The target is a putative transcriptional regulator from Armatimonas, or possibly one domain of it: MQSTEKLSRRERQFMDIIWERGQASVAEVLEALPDPPGYNTVRALLGVLERKGHLTHTEEDGRYVYLPVAPAHAVAKTALERVVTTFFGGSIERTVMTLLQSRERHLSDDELTRLSALIAEAKESEKAP

The starting design is a 93-residue minibinder: SDDVDDVPIDDANLAFAREQYGEAAEVEDEEDRIADRYIAEMKRLQAAGDEEAFRRVLLELLGIIADYNAGYKAFERRFERELLARLRARKAQ

Predicted complex (target, then binder):
């Protein structure tokens, strides 16, 4: 799960370098920094960014090459979970059934499409720990 | 601030990266505040026994959440497309 913490100034430098180049090894990040710390410090901080979910890596010629990961959108999962938990005992089925039981109006095609997309997103979130 | 060597032709790429890593939490905070307001109204309507109003507010909130999710999915596709473009440009050099 990707961290939602704000990036430090140094972490932003690393992410900007890697994003601008598409990918970068530890050595390439070190070369691009205006005030580089040591090689091992750069390697450690890139490892922290990967553990936080902001980077992933591949191996090329025995070296790690880092790539950026798109920021995760966690709040929609949280907001939906809050609604379902607060009012429906954690049951998405009961939530949907409540909407379908309205006597004043039926859901439009657009509303059904948006609801279906939201349910699909919730199922994907349940597969992740 | 002196950013003479940091006045790049592609400022939009730097702003994009900063936006994605620096502003994501702010968008999520606003989404939480909206959810808080709607949940509070839903609690009030549930306590008042106004079931049809509760369903309307619920549907409206779920629509807002779905719209935020759709916007983020569009961002993810754009992110991947732009990253691939950078990787292709790197290999062409």
């Amino acid at each position: 799960m990707q961290s939602t913490e704000k990036l430090s100034r140094r972490e932003r430098q690393f992410m900007d370098i890697i994003w601008e180049r598409g990918q970068a090894s530890v050595a390439e990040v070190l070369e691009a920094l205006p005030d580089p710390p040591g090689y091992n410090t750069v390697r450690a901080l890139l490892g922290v960014l990967e553990r936080k979910g902001h980077l992933t890596h591949t191996e090329e010629d025995g070296r790690y090459v880092y790539l950026p990961v798109a920021p995760a959108h966690a709040v929609a999962k949280t907001a939906l979970e809050r609604v379902v938990t607060t009012f429906f005992g954690g049951s998405i089925e009961r939530t949907v059934m409540t909407l379908l039981q309205s006597r004043e109006r039926h859901l439009s095609d657009d509303e059904l499409t948006r609801l279906s997309a939201l349910i699909a997103e919730a199922k994907e979130s349940e597969k992740a720990p | 601030s002196d950013d003479v060597d940091d006045v790049p032709i592609d400022d939009a790429n730097l702003a994009f990266a900063r936006e994605q890593y620096g502003e994501a939490a702010e968008v999520e905070d606003e989404e939480d505040r909206i959810a808080d307001r709607y949940i509070a109204e839903m609690k009030r309507l549930q306590a008042a026994g106004d079931e049809e109003a509760f369903r309307r507010v619920l549907l409206e909130l779920l629509g807002i959440i779905a719209d935020y999710n759709a916007g983020y999915k569009a961002f993810e596709r754009r992110f991947e497309r732009e990253l691939l473009a950078r990787l292709r440009a790197r290999k062409a050099q």

The binder begins with two helices laid against the target. Its I39, M42, F54, L58 and L62 cover a hydrophobic surface formed by target V83, F87, F88, L99 and L118. Nearby, binder D32 and D36 pair with target R82, while the far end of the second helix reaches target W19 and P71. All structures and effects on binding described here are computed, so they are plausible estimates and not measurements. Each variant is compared with the template, the best design up to that point.

The first variant combines R to E at position 55 with D to E at position 67. It ranks far worse, and the model cannot place it reliably. In the template, R55 hydrogen-bonds to the backbone of target T98, and D67 forms a salt bridge with target R114. Glutamate cannot replace arginine as a donor, and lengthening the acid at 67 may disturb its bridge. Either could be responsible.

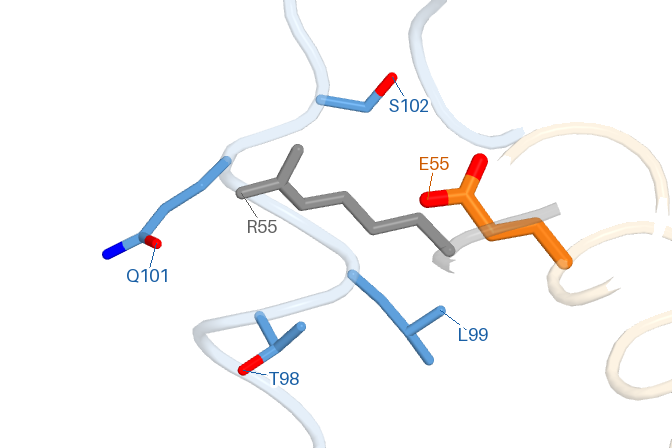
R to E at position 55, overlaid on the earlier pose near target T98 and S102, with the old side chain gray, the new one orange and target residues blue. Each close-up shows one of several predicted models, with close polar atoms joined by dashes; some don't hold up in repeat predictions, and the text doesn't count them.

With D to S at position 6 and L to K at position 84, the modelled interface improves. Neither old residue has a steady contact, and the new ones only graze target R43 and N40, respectively. The binder shifts, however: F16 leaves target W19, Y21 leaves target L7 and P71, and the N-terminal loop engages target Y39, N40 and R43. The gain probably reflects this new pose, although the local contacts do not explain the move. Both mutations enter the template.

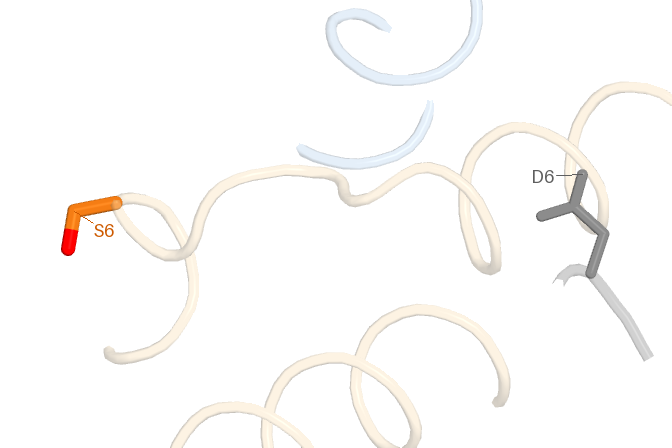
D to S at position 6, with the old binder overlaid on the new pose and no target residue close enough to draw.

Changing E to F at position 52 leaves the ranking about the same. The ring rests against target E104, removing a close approach of like charges but giving up a hydrogen bond to target S102. These effects may cancel, and the template keeps E52.

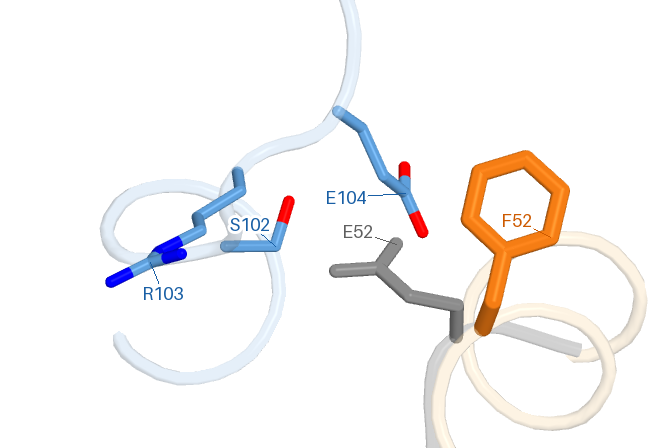
E to F at position 52, beside target S102 and E104.

D to A at position 29 also makes little difference and is not adopted. The aspartate's salt bridge to target K6 gives way to a faint touch from alanine, suggesting that this charge pair is dispensable.

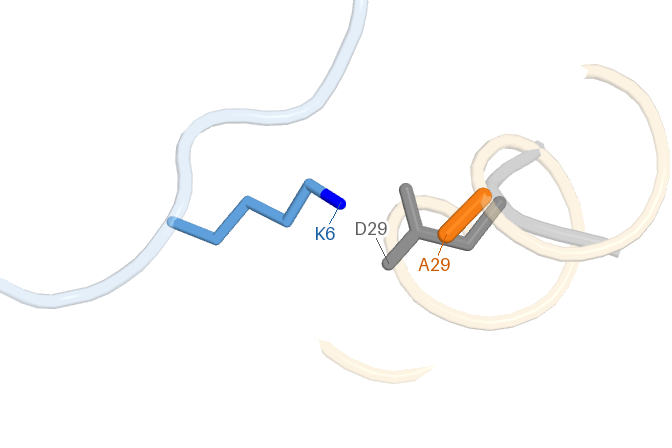
D to A at position 29, beside target K6.

Pairing D to A at position 29 with E to D at position 80 gives a variant that outperforms the template in silico. The shorter acid keeps a hydrogen bond to target T41 but releases that residue's backbone and target G38. A29 lies against target K6, which now pairs with binder D32. Since the alanine alone is neutral, the gain appears to need D80, by itself or in combination. Both are carried forward.

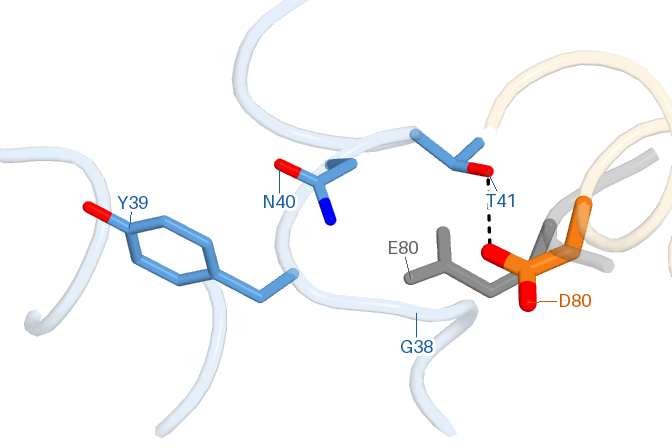
E to D at position 80, near target G38 and T41.

The next variant, P to L at position 8 with Y to R at position 21, ranks far worse. Binder P8 only skims target R43, and leucine finds no steady partner. Y21, by now nestled among target S8, R10, T41 and L45, becomes an arginine lying against target P71 in a shifted pose. A positive charge may be unwelcome beside target R10, though losing proline could also loosen the binder's loop.

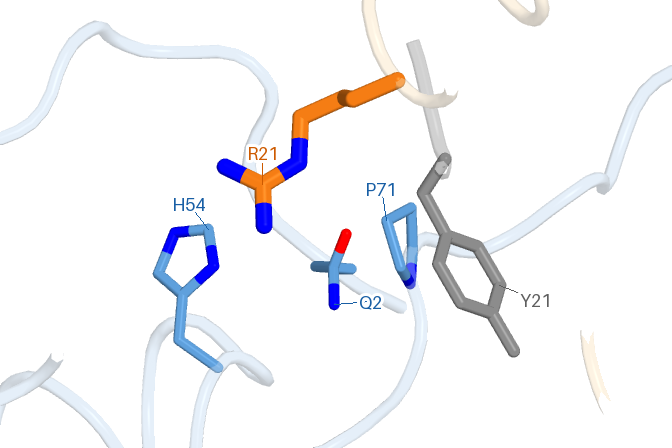
Y to R at position 21, near target Q2, H54 and P71, with the old binder overlaid on the new pose.

S to A at position 6 together with E to K at position 28 makes the modelled interface deteriorate sharply. The serine has little contact to lose, but E28 hydrogen-bonds to the backbone of target R9 and pairs with target R12. Lysine instead meets target T4, V75 and T78, and the binder's loop loses its hold as the pose moves. Charge reversal is the likelier cause, although it is not tested alone.

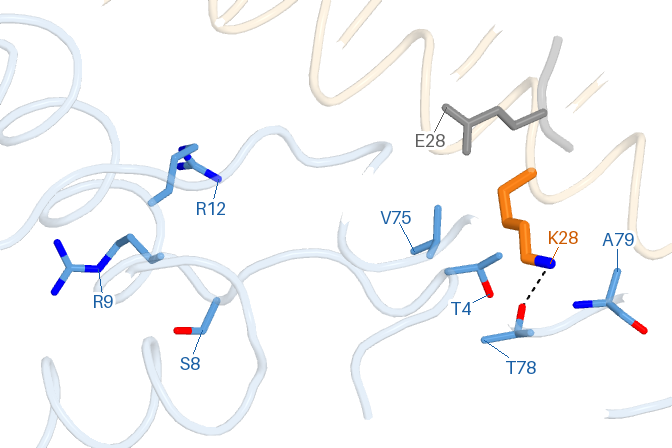
E to K at position 28, with target R9, R12, V75 and T78.

A variant carrying E to Y at position 28 and E to I at position 31 underperforms in silico. Tyrosine still leans on target R12 but cannot form a salt bridge. Isoleucine loses the bridge from E31 to target R9 and scarcely reaches target A79. Together they suggest that this basic patch prefers acidic partners to hydrophobic bulk.

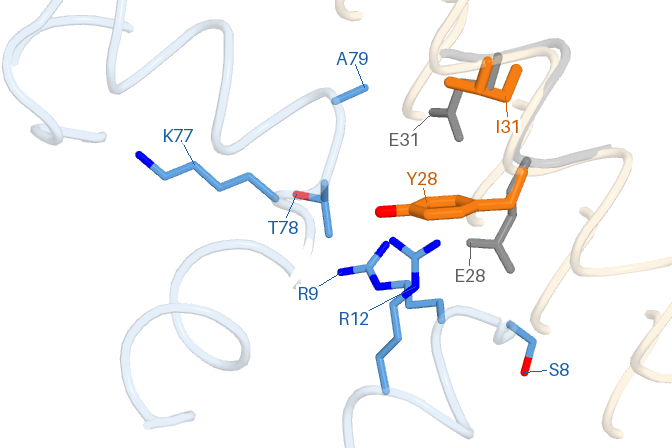
E to Y at position 28 and E to I at position 31, near target R9, R12 and A79.

F to I at position 54 ranks level with the template and is set aside. The phenylalanine touches target F87 and F88, whereas isoleucine has no lasting contact. Other binder residues still cover both rings, which may explain the tolerance.

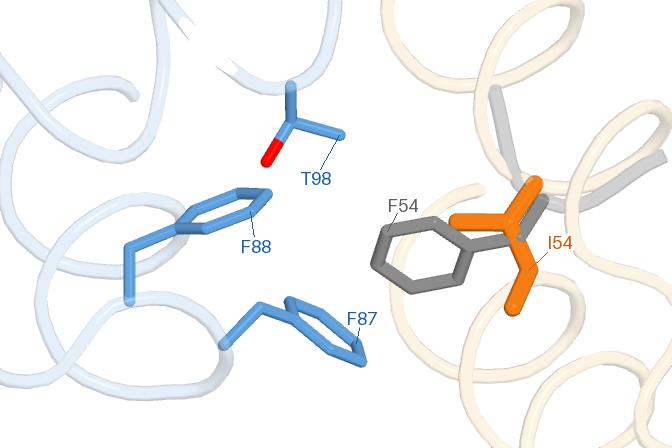
F to I at position 54, beside target F87 and F88.

Mutating A to P at position 29 produces a much worse ranking. Contact with target K6 disappears, the pose shifts, and binder D5 lets go of target Y39, N40 and R43. Proline lacks the backbone NH needed within a helix, so distortion of the first helix is a more plausible cause than the lost contact.

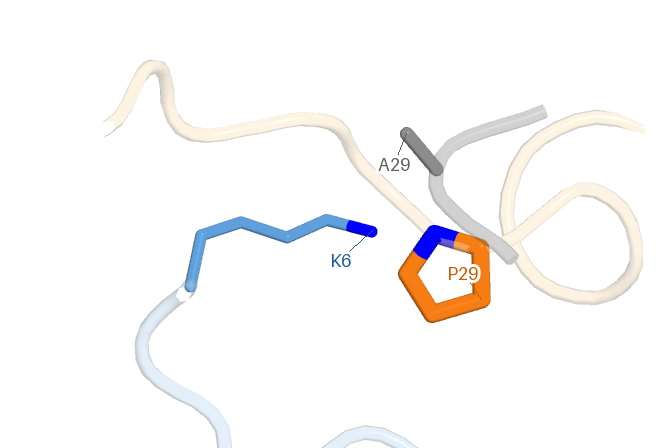
A to P at position 29, beside target K6.

The variant with Y to W at position 21 ranks better. Tryptophan retains the contacts with target R10, T41 and L45, though not S8, and binder L14 gains contacts with target V48 and R51. The larger ring may fill its site more fully and settle the first helix. W21 joins the template.

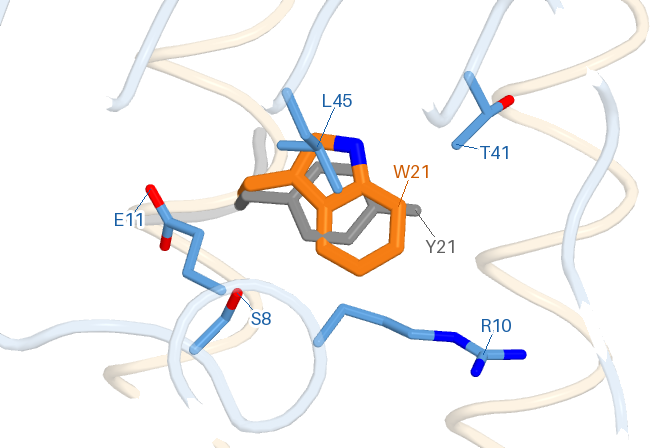
Y to W at position 21, among target S8, R10, T41 and L45.

After K to R at position 73, the ranking is essentially unchanged. The lysine's salt bridge to target E121 fades to a marginal contact, and binder L14 slips off target V48 and R51. A new bridge between binder R56 and target E104 may compensate. K73 stays.

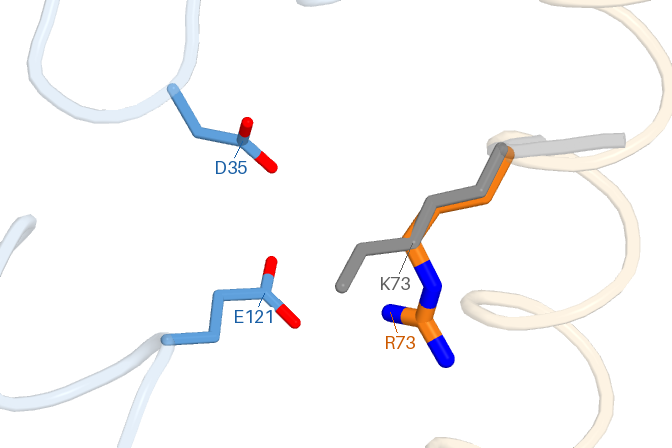
K to R at position 73, near target D35 and E121.

M to L at position 42 is likewise neutral. Both hydrophobic side chains rest against target F87, which seems to accept either shape. The template retains methionine.

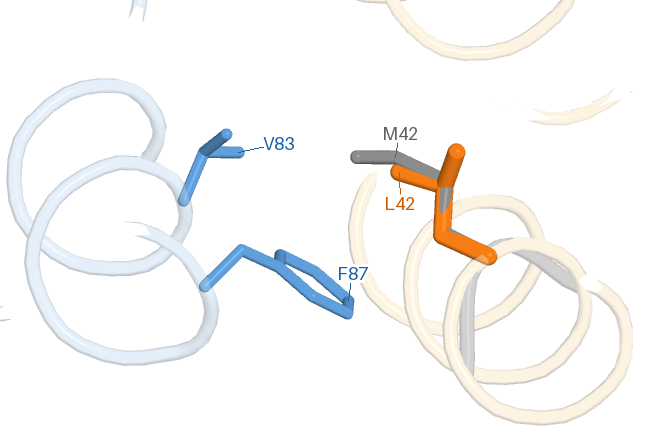
M to L at position 42, near target V83 and F87.

Combining D to F at position 5 with E to R at position 28 underperforms badly in silico. Phenylalanine keeps none of the aspartate's contacts with target Y39, N40 and R43. Arginine loses the salt bridges to target R9 and R12 and lies against target T4 and T78 in an altered pose. The outcome echoes the earlier lysine at 28, but either mutation could account for it.

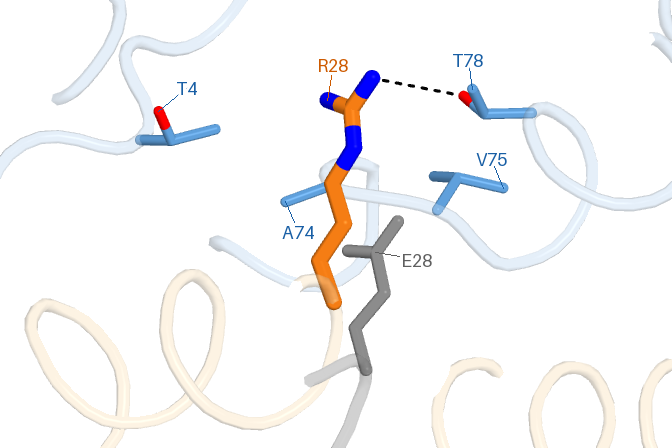
E to R at position 28, near target T4, V75 and T78, with the old binder overlaid on the new pose.

A to M at position 29 with R to Y at position 56 brings no clear change, and neither is kept. Methionine only brushes target K6, while tyrosine, like arginine, hardly reaches target R105. Both positions appear peripheral.

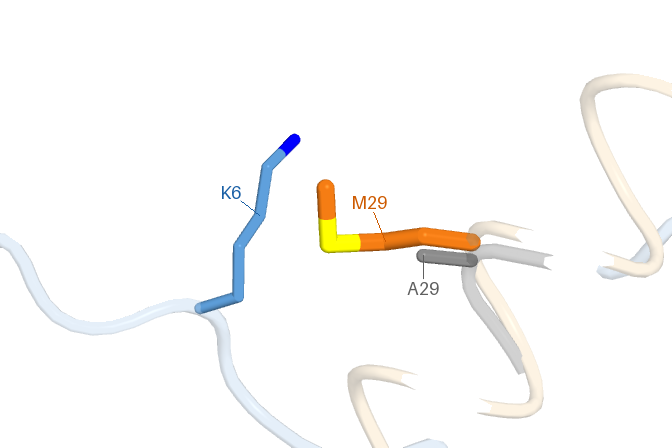
A to M at position 29, beside target K6.

For G to A at position 63, the ranking again holds steady. The glycine backbone hydrogen-bonds to target R114, whereas alanine makes only slight contact. Alanine's preference for helices may offset that loss, but the template keeps glycine.

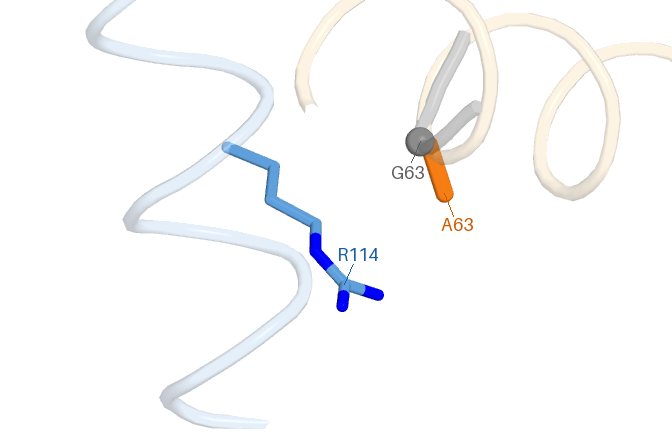
G to A at position 63, beside target R114.

With I to T at position 9 and L to F at position 14, the modelled interface deteriorates greatly. Threonine loses the isoleucine's contact with target R43. Leucine fits against target G47, V48 and R51, but phenylalanine ends up by target D16 as the pose shifts. The ring may be too bulky for that helix face, or the smaller, polar threonine may release the loop; the two effects cannot be separated.

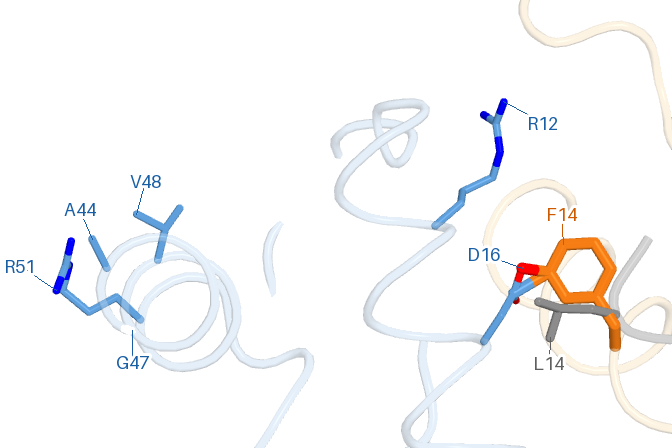
I to T and L to F are made together, and this view shows the latter, at position 14, with target D16, G47, V48 and R51.

The best design overall carries S6, W21, A29, D80 and K84. It ranks far better than the start and has a confidently predicted interface: SDDVDSVPIDDANLAFAREQWGEAAEVEAEEDRIADRYIAEMKRLQAAGDEEAFRRVLLELLGIIADYNAGYKAFERRFDRELKARLRARKAQ

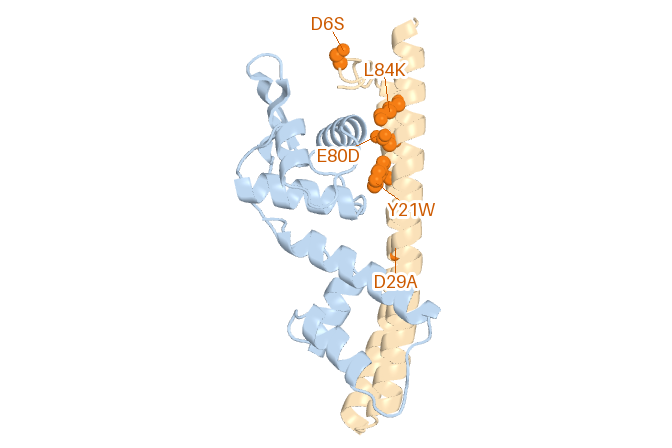
The final complex, with the target pale blue, the binder pale orange and side chains that differ from the start shown as orange spheres.

The predictions favor a binder that covers the target's hydrophobic surface while also gripping its N-terminal region. Nonpolar side chains at binder positions 39, 42, 58, 59, 61 and 62 cover target V83, F87, L99 and L118. Most are untested, but leucine serves at 42 and isoleucine at neighbouring 54. A large aromatic suits position 21, with tryptophan preferred to tyrosine against target R10, T41 and L45.

Acids at binder positions 28 and 31 complement target R9 and R12, those at 32 and 36 meet target R82, and D80 hydrogen-bonds to target T41. Binder D5, I9 and L14 hold the stretch from target Y39 to R51, while R55 and D67 secure target T98 and R114. These are best preserved, although the mutations tried at them all come in pairs. Positions 52, 56, 63 and 73 tolerate the substitutions tried. The predictions argue against proline at 29 and, less directly, against positive charge at 21 or 28 and extra bulk at 14.